The starting design is a nanobody modelled against a copper-binding protein from Pluralibacter, with its third binding loop lying along one of the target's strands.

Target sequence: MTSAHAETSASAQPQPAAAVYRIHGVVKATAPGAVTLAHEAVPELQWPAMTMPFTLASGLTPPPLKVDQAVEADVSLVDGRYVITAIRPRG

Starting nanobody: QLQLVESGGGLVQAGGSLRLSCTASGSYLIMGWFRQGPGKEREFVASIRGSDGSTYYVDSVKGRFTISRDNAKNTLYLQMNSLKSEDTAVYYCAALTIRGGSARQHWGKGTRVTVSS

Backbone model:
Amino acid sequence: MTSAHAETSASAQPQPAAAVYRIHGVVKATAPGAVTLAHEAVPELQWPAMTMPFTLASGLTPPPLKVDQAVEADVSLVDGRYVITAIRPRG
Amino acid sequence: QLQLVESGGGLVQAGGSLRLSCTASGSYLIMGWFRQGPGKEREFVASIRGSDGSTYYVDSVKGRFTISRDNAKNTLYLQMNSLKSEDTAVYYCAALTIRGGSARQHWGKGTRVTVSS
């Protein structure tokens, strides 16, 4: 597996499998191990545009991020939470 | 830790109405409803954004369903009018919340809606 893949459909008790979602947004805040993004809608997750915090995956060394910088992030669902596994400037 | 409890499902005739409820305390980034019909994949129905109350609907329910939230009662509602047989499904409450600096997805157990012809 080189990246994310879509998995299993929901059953009577939905349990989404690990997948990677590509998210486009603008950095609104940074903290050790975390970034807040104002992101565009994510149709695959039925998220509208919104501003929310993400934990950076442990071991990830992101490039320097500045407030108001446009970014693209790879996000995975890990133990019920959405975690950034990669993040890069969007050009 | 967040517990989502749906209620209000049942049997209703086509053209009728039903109101689903989901209790959930606390702040949320987005809450909504998904449904899974017989032999179908789960699909999005409606959502409401916590920051400003903006609502979003799948095209097939626009004009018939209304999502709303009563923050004093910690309750999410789905008012379903002009019901069709195609609306028969298990309806799931869903919430995206912040915990420990990260967004977490929660699902309810579902409530069954059956629309008879």
């Amino acid at each position: 597996m080189t990246s994310a893949h879509a998995e299993t459909s929901a059953s009577a008790q939905p349990q989404p499998a690990a997948a990677v979602y590509r998210i486009h947004g603008v950095v609104k805040a940074t903290a050790p191990g975390a970034v807040t993004l104002a992101h565009e809608a994510v149709p695959e997750l039925q998220w509208p545009a919104m501003t929310m915090p993400f934990t950076l995956a442990s071991g990830l060394t992101p490039p320097p991020l500045k407030v108001d910088q446009a970014v693209e992030a790879d996000v995975s669902l890990v133990d019920g939470r959405y975690v950034i596994t990669a993040i890069r400037p969007r050009g | 830790q967040l517990q989502l409890v749906e209620s209000g499902g049942g049997l209703v005739q086509a053209g009728g109405s039903l109101r689903l409820s989901c209790t959930a305390s606390g702040s949320y980034l987005i809450m909504g409803w998904f449904r899974q019909g017989p032999g179908k994949e789960r699909e999005f129905v409606a959502s409401i954004r916590g920051s400003d109350g903006s609502t979003y609907y799948v095209d097939s329910v626009k004009g018939r369903f209304t999502i709303s939230r009563d923050n004093a009662k910690n309750t999410l509602y789905l008012q379903m009018n002009s019901l069709k047989s195609e609306d028969t499904a298990v309806y799931y409450c869903a919430a995206l919340t912040i915990r420990g600096g990260s967004a977490r997805q929660h699902w309810g157990k579902g409530t069954r809606v059956t629309v008879s012809s």

Residues are numbered sequentially along each chain, without an antibody numbering scheme. All structures and outcomes here come from computational prediction and assessment of the interface, not from measurement.

The binder's Ala103 and Gln105 form backbone-to-backbone hydrogen bonds with target Tyr82 and Gly80, respectively. Binder Leu96 nestles against target Trp47, Met52 and Tyr82, while binder Leu29 also meets that methionine. Nearby, the binder's Ile30, Arg49 and Tyr56 gather around target Pro48.

Each mutant is compared with its parent, the best binder design so far.

## I30L and G101L

Are I30L and G101L likely to reinforce the interaction with the target? Yes, the predicted gain is large, and this mutant becomes the parent.

Ile30 rested on target Pro48, and leucine reaches target Trp47 and Met50 as well. Gly101 only grazed target Pro53, whereas Leu101 lies against target Ala34 and makes a backbone hydrogen bond to target Thr55. Burying more nonpolar surface plausibly helps, but the pose shifts, and neither mutation can take the credit alone.

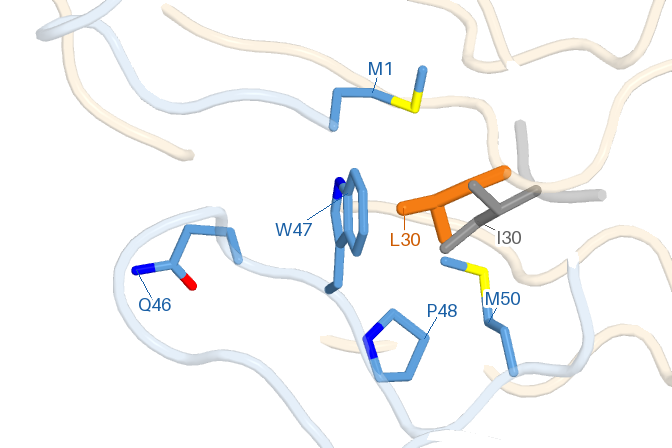
I30L beside target Trp47, Pro48 and Met50, with the old side chain gray, the new one orange and target residues blue. Throughout, dashed lines are the polar contacts of just the one model drawn; the text counts only contacts that most of the models share.

## A95I and Q105L

How should the A95I/Q105L mutant rank against the parent? About level in predicted binding, so the parent stays.

Position 95 has no consistent contact either way. Leu105 keeps glutamine's contacts with target Gly80 and Tyr82 and adds target Leu77, without an evident net benefit for the pair.

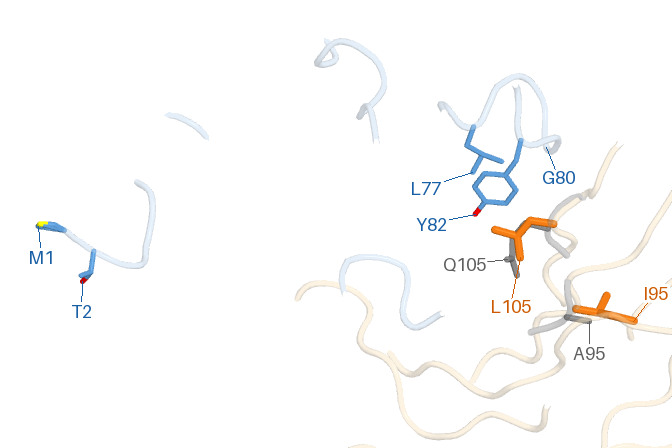
Q105L and A95I, shown with target Leu77, Gly80 and Tyr82.

## S102A and Q105I

Does the S102A/Q105I mutant bind less well than the parent? No, it is predicted to bind better, and both mutations carry forward.

Ser102 only brushed the target, while Ala102 settles against target Arg81. Ile105 keeps the backbone bond and fits against target Leu77, Gly80 and Tyr82. Leucine reached much the same patch without a gain, so the benefit could come from isoleucine's shape, from Ala102, or from both.

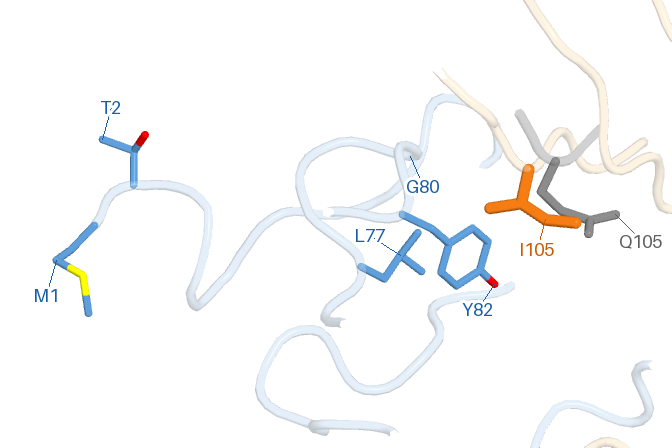
Q105I with target Leu77, Gly80 and Tyr82.

## R49H and A103L

True or false: the R49H/A103L mutant binds less tightly than the parent? True, far less tightly in the prediction, and it is dropped.

The binder adopts a different pose. Position 49 leaves target Pro48, Ala49 and Met50 for target Asp79, Gly80 and Arg81. Leu103 touches target Leu77 and Tyr82 but loses alanine's backbone bond, which may have kept the loop aligned.

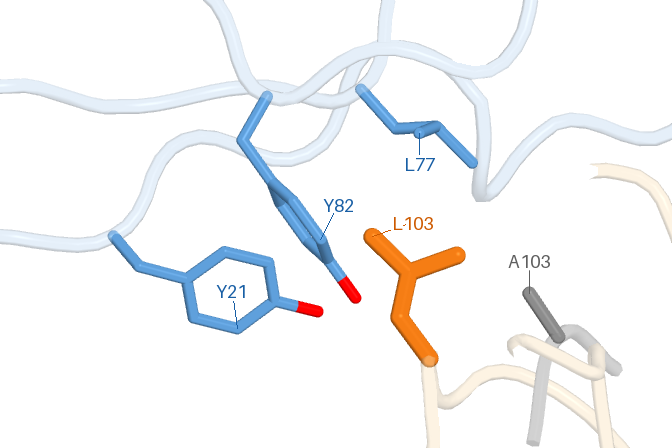
A103L with target Tyr21, Leu77 and Tyr82, the parent overlaid on the new pose.

## L96F and A103L

Does pairing L96F with A103L help or hurt? It hurts predicted binding badly, so the parent stands.

In another altered pose, Phe96 keeps target Tyr82 but loses target Trp47 and Met52, and Leu103 again lacks the backbone bond. Both replacements are hydrophobic but larger, which suggests a problem of fit.

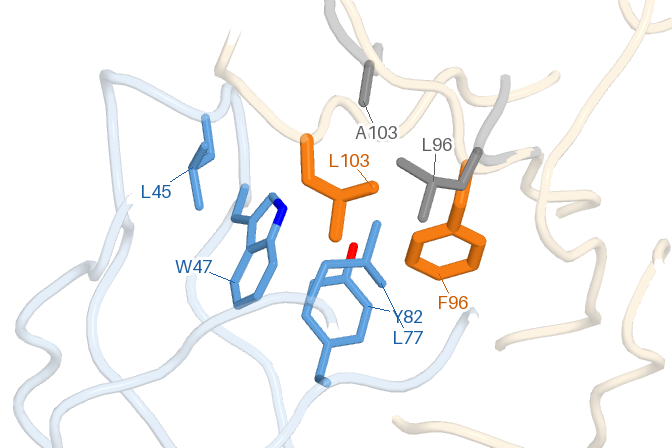
A103L and L96F with target Trp47, Leu77 and Tyr82, the parent overlaid on the new pose.

## L29F and I98V

Are L29F and I98V likely to strengthen the interaction? No, they are predicted to undermine it severely, and the pair is discarded.

As the pose shifts, position 29 moves from target Met52 to Gly80, and position 98 from target Pro53 to Leu77. Binder Ala102 also loses target Arg81, and binder Arg104 loses target Asp79 and Gly80, so the disruption spreads beyond the mutated sites.

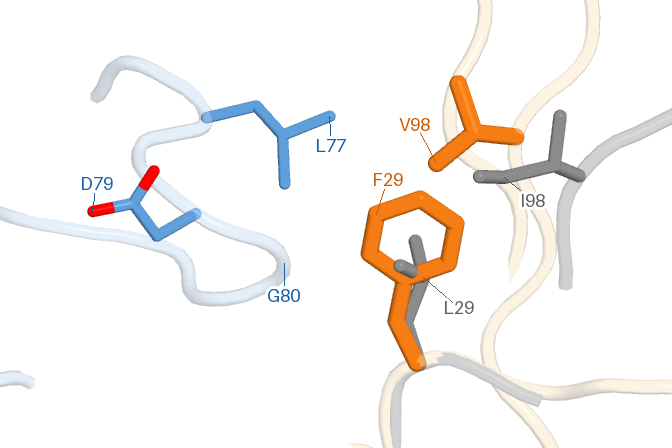
L29F and I98V with target Leu77, Asp79 and Gly80, the parent overlaid on the new pose.

## L29D and R104Y

Where should the L29D/R104Y mutant rank in predicted binding? Far below the parent, which stays.

Leu29 covered target Met52, and Arg104 hydrogen-bonded to the backbone of target Asp79. The mutant cannot be placed reliably, so its contacts are unknown, though burying a charged aspartate against methionine would probably be costly.

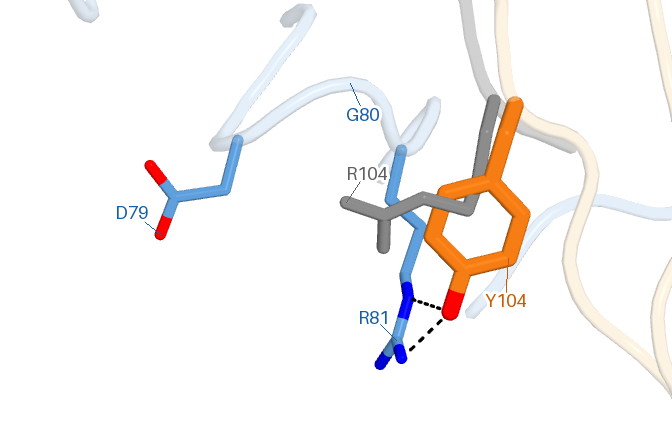
R104Y with target Asp79, Gly80 and Arg81.

## L101I and A103P

Does the L101I/A103P mutant bind less well than the parent? Yes, it is predicted to bind far less well and is set aside.

The binder sits differently, with Ile101 off target Ala34 and Pro103 among target Tyr21, Leu45, Trp47 and Tyr82. The backbone pairing with Tyr82 is gone, perhaps because proline, lacking an amide hydrogen, suits strand pairing poorly.

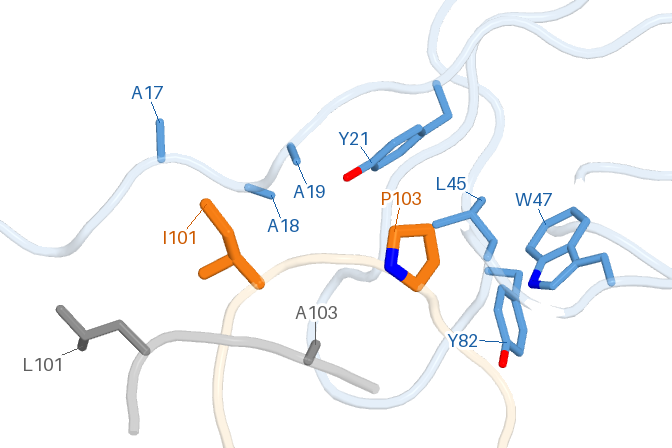
A103P and L101I with target Ala19, Tyr21, Trp47 and Tyr82, the parent overlaid on the new pose.

## Y56V and L96F

True or false: Y56V with L96F loosens binding? True, the computed loss is large, and neither is kept.

No dependable pose emerges. Valine may be too short to replace Tyr56 against target Pro48, and phenylalanine may crowd Leu96's place among target Trp47, Met52 and Tyr82.

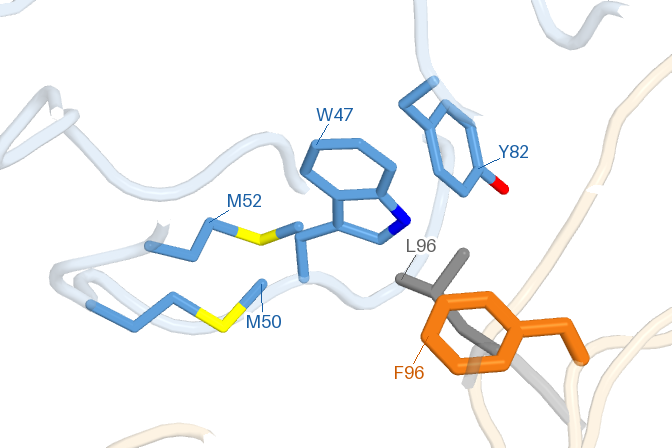
L96F with target Trp47, Met50, Met52 and Tyr82.

## A103D and R104H

Do A103D and R104H help or hurt? They sharply hurt predicted binding, leaving the parent in place.

These positions give up their hydrogen bonds to target Tyr82 and Asp79. In a different pose, Asp103 skims target Leu45 and His104 leans on target Gln46, apparently a poor exchange.

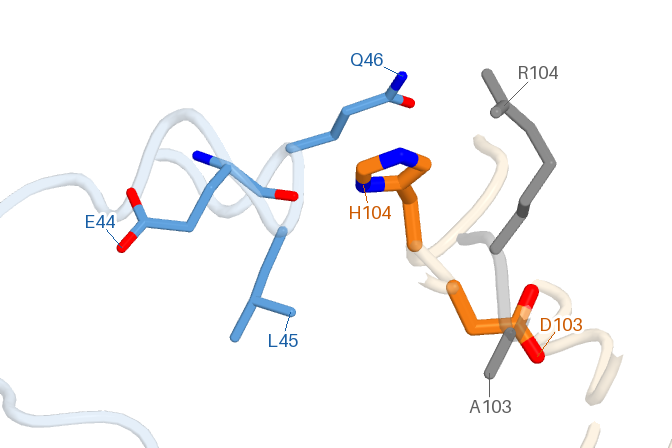
R104H and A103D with target Glu44, Leu45 and Gln46, the parent overlaid on the new pose.

## I98V and R104Y

Is the interaction likely to be reinforced by I98V with R104Y? Yes, predicted binding improves, making this the new parent.

Val98 retains the contact with target Pro53. Tyr104 gives up arginine's bond to target Asp79 but stays against target Arg81, plausibly relieving repulsion between positive charges. Elsewhere, binder Arg42 gains target Gln13, and binder Leu96 gains target Met50.

Both mutations appeared earlier in losing pairs, which now casts suspicion on their partners, L29F and L29D.

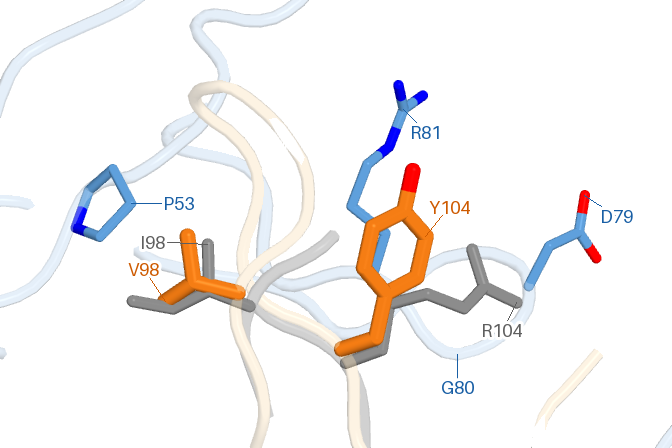
R104Y and I98V with target Pro53, Asp79, Gly80 and Arg81.

## L29Y and L96V

How should the L29Y/L96V mutant rank against the parent? Far below it in modelled binding, so it goes no further.

Both leucines touched target Met52. The mutant's pose is uncertain, but a larger residue at 29 and a shorter one at 96 could spoil the fit around that methionine.

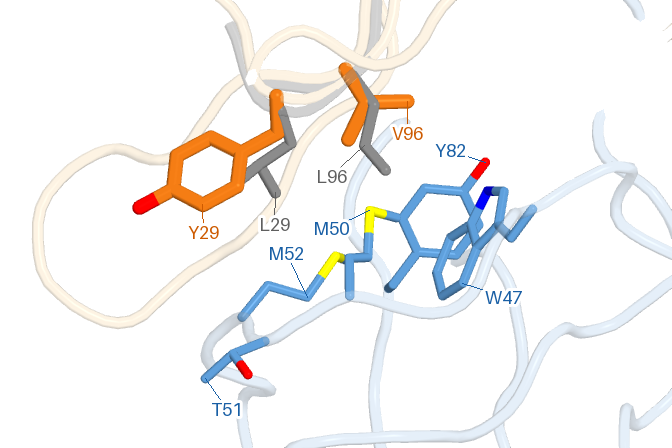
L96V and L29Y with target Trp47, Met50, Met52 and Tyr82.

## L30A and I105V

Does the L30A/I105V mutant bind less well? Yes, much less well by prediction, and the parent remains.

Leu30 covered target Trp47, Pro48 and Met50, while Ile105 covered target Leu77, Gly80 and Tyr82. Trimming both probably sacrifices hydrophobic burial, although there is no trustworthy pose to confirm it.

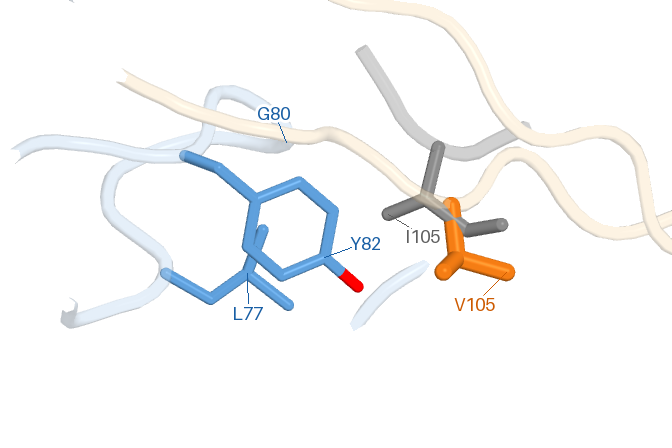
I105V with target Leu77, Gly80 and Tyr82, the mutant overlaid on the parent's pose.

## L29W and A103Q

True or false: the L29W/A103Q mutant binds less tightly? True, by a wide predicted margin, so it is dropped.

Its placement is unresolved. Added bulk may disturb the contact of position 29 with target Met52, the backbone pairing of position 103 with target Tyr82, or both.

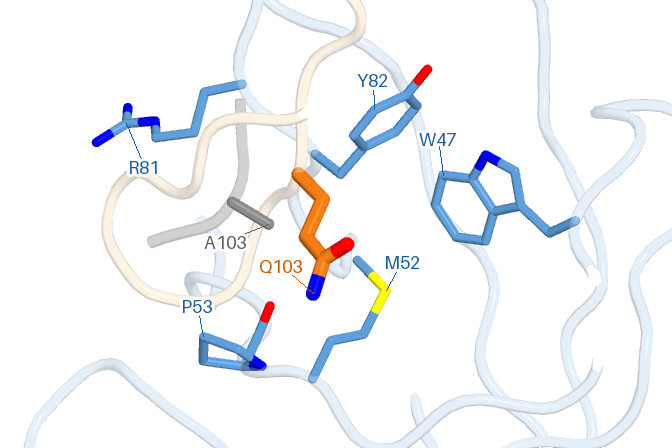
A103Q with target Trp47, Met52 and Tyr82, the mutant overlaid on the parent's pose.

## A102G and I105Q

Does combining A102G with I105Q help or hurt? It hurts greatly in the prediction, and neither carries forward.

Without a reliable pose, the cause is unclear. Glycine removes the methyl group beside target Arg81 and adds flexibility, while glutamine puts a polar group near target Leu77. Earlier designs accommodated Gln105, so glutamine alone may not explain the loss.

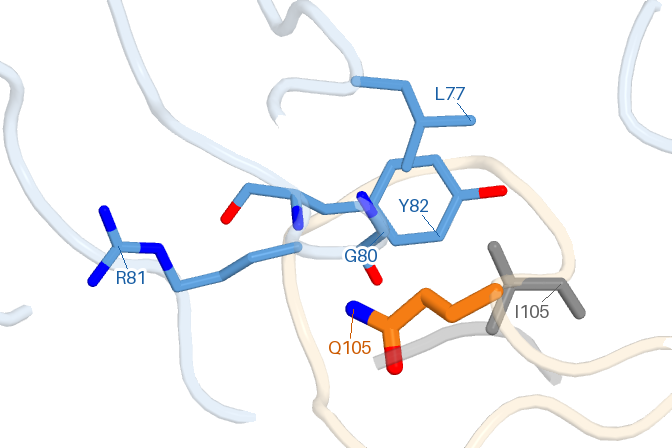
I105Q with target Leu77, Gly80, Arg81 and Tyr82, the mutant overlaid on the parent's pose.

## L96S and A103L

Are L96S and A103L likely to reinforce binding? No, they are expected to weaken it greatly, so the parent holds.

In a different pose, Ser96 touches and hydrogen-bonds to target Tyr82 but loses target Trp47, Met50 and Met52. Leu103 trades its backbone pairing with Tyr82 for a site including target Tyr21, Val75 and Leu77. The new contacts apparently cannot replace the old.

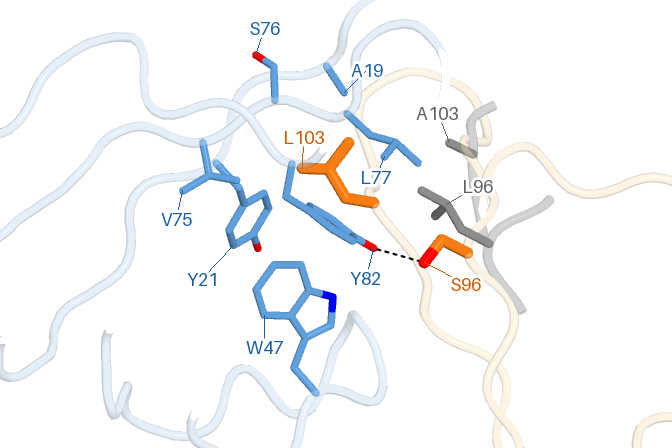
A103L and L96S with target Tyr21, Trp47, Leu77 and Tyr82, the parent overlaid on the new pose.

## L96Y and A103V

Where should the L96Y/A103V mutant rank? Far below the parent in predicted binding, and it is not kept.

Leu96 and Ala103 both engaged target Tyr82. Enlarging them together may crowd that area, but the pose is too uncertain to tell.

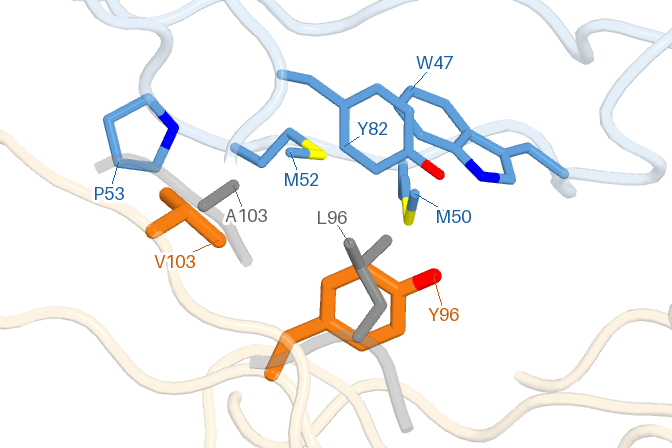
L96Y and A103V with target Trp47, Met52 and Tyr82.

## What the target wants

The best design carries I30L, I98V, G101L, S102A, R104Y and Q105I. It has a confidently modelled interface and is predicted to bind far better than the start.

Final nanobody: QLQLVESGGGLVQAGGSLRLSCTASGSYLLMGWFRQGPGKEREFVASIRGSDGSTYYVDSVKGRFTISRDNAKNTLYLQMNSLKSEDTAVYYCAALTVRGLAAYIHWGKGTRVTVSS

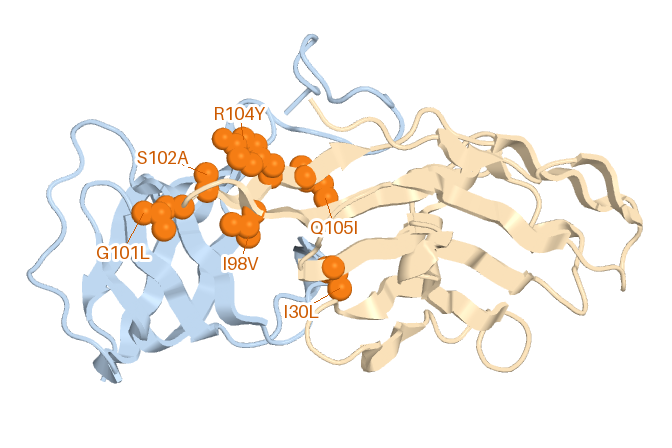
The final complex, with the target pale blue, the binder pale orange and side chains that differ from the start as orange spheres.

The predictions favor leucines at binder positions 29, 30 and 96, covering the target's hydrophobic patch of Trp47, Pro48, Met50, Met52 and Tyr82. They also favor a loop paired with the target's backbone through a small Ala103 and a nonpolar Ile105, whose side chain reaches target Leu77.

Around that core, the preferred design puts Val98 on target Pro53, Leu101 on target Ala34, and Ala102 and an uncharged Tyr104 against target Arg81. It keeps Arg49 and Tyr56 on target Pro48.

Because mutations came in pairs, advice on single positions is an inference. With that caution, the predictions argue against aromatic or acidic residues at 29, larger or smaller ones at 96, anything bigger than alanine at 103, and trimming the side chains at 30, 102 and 105.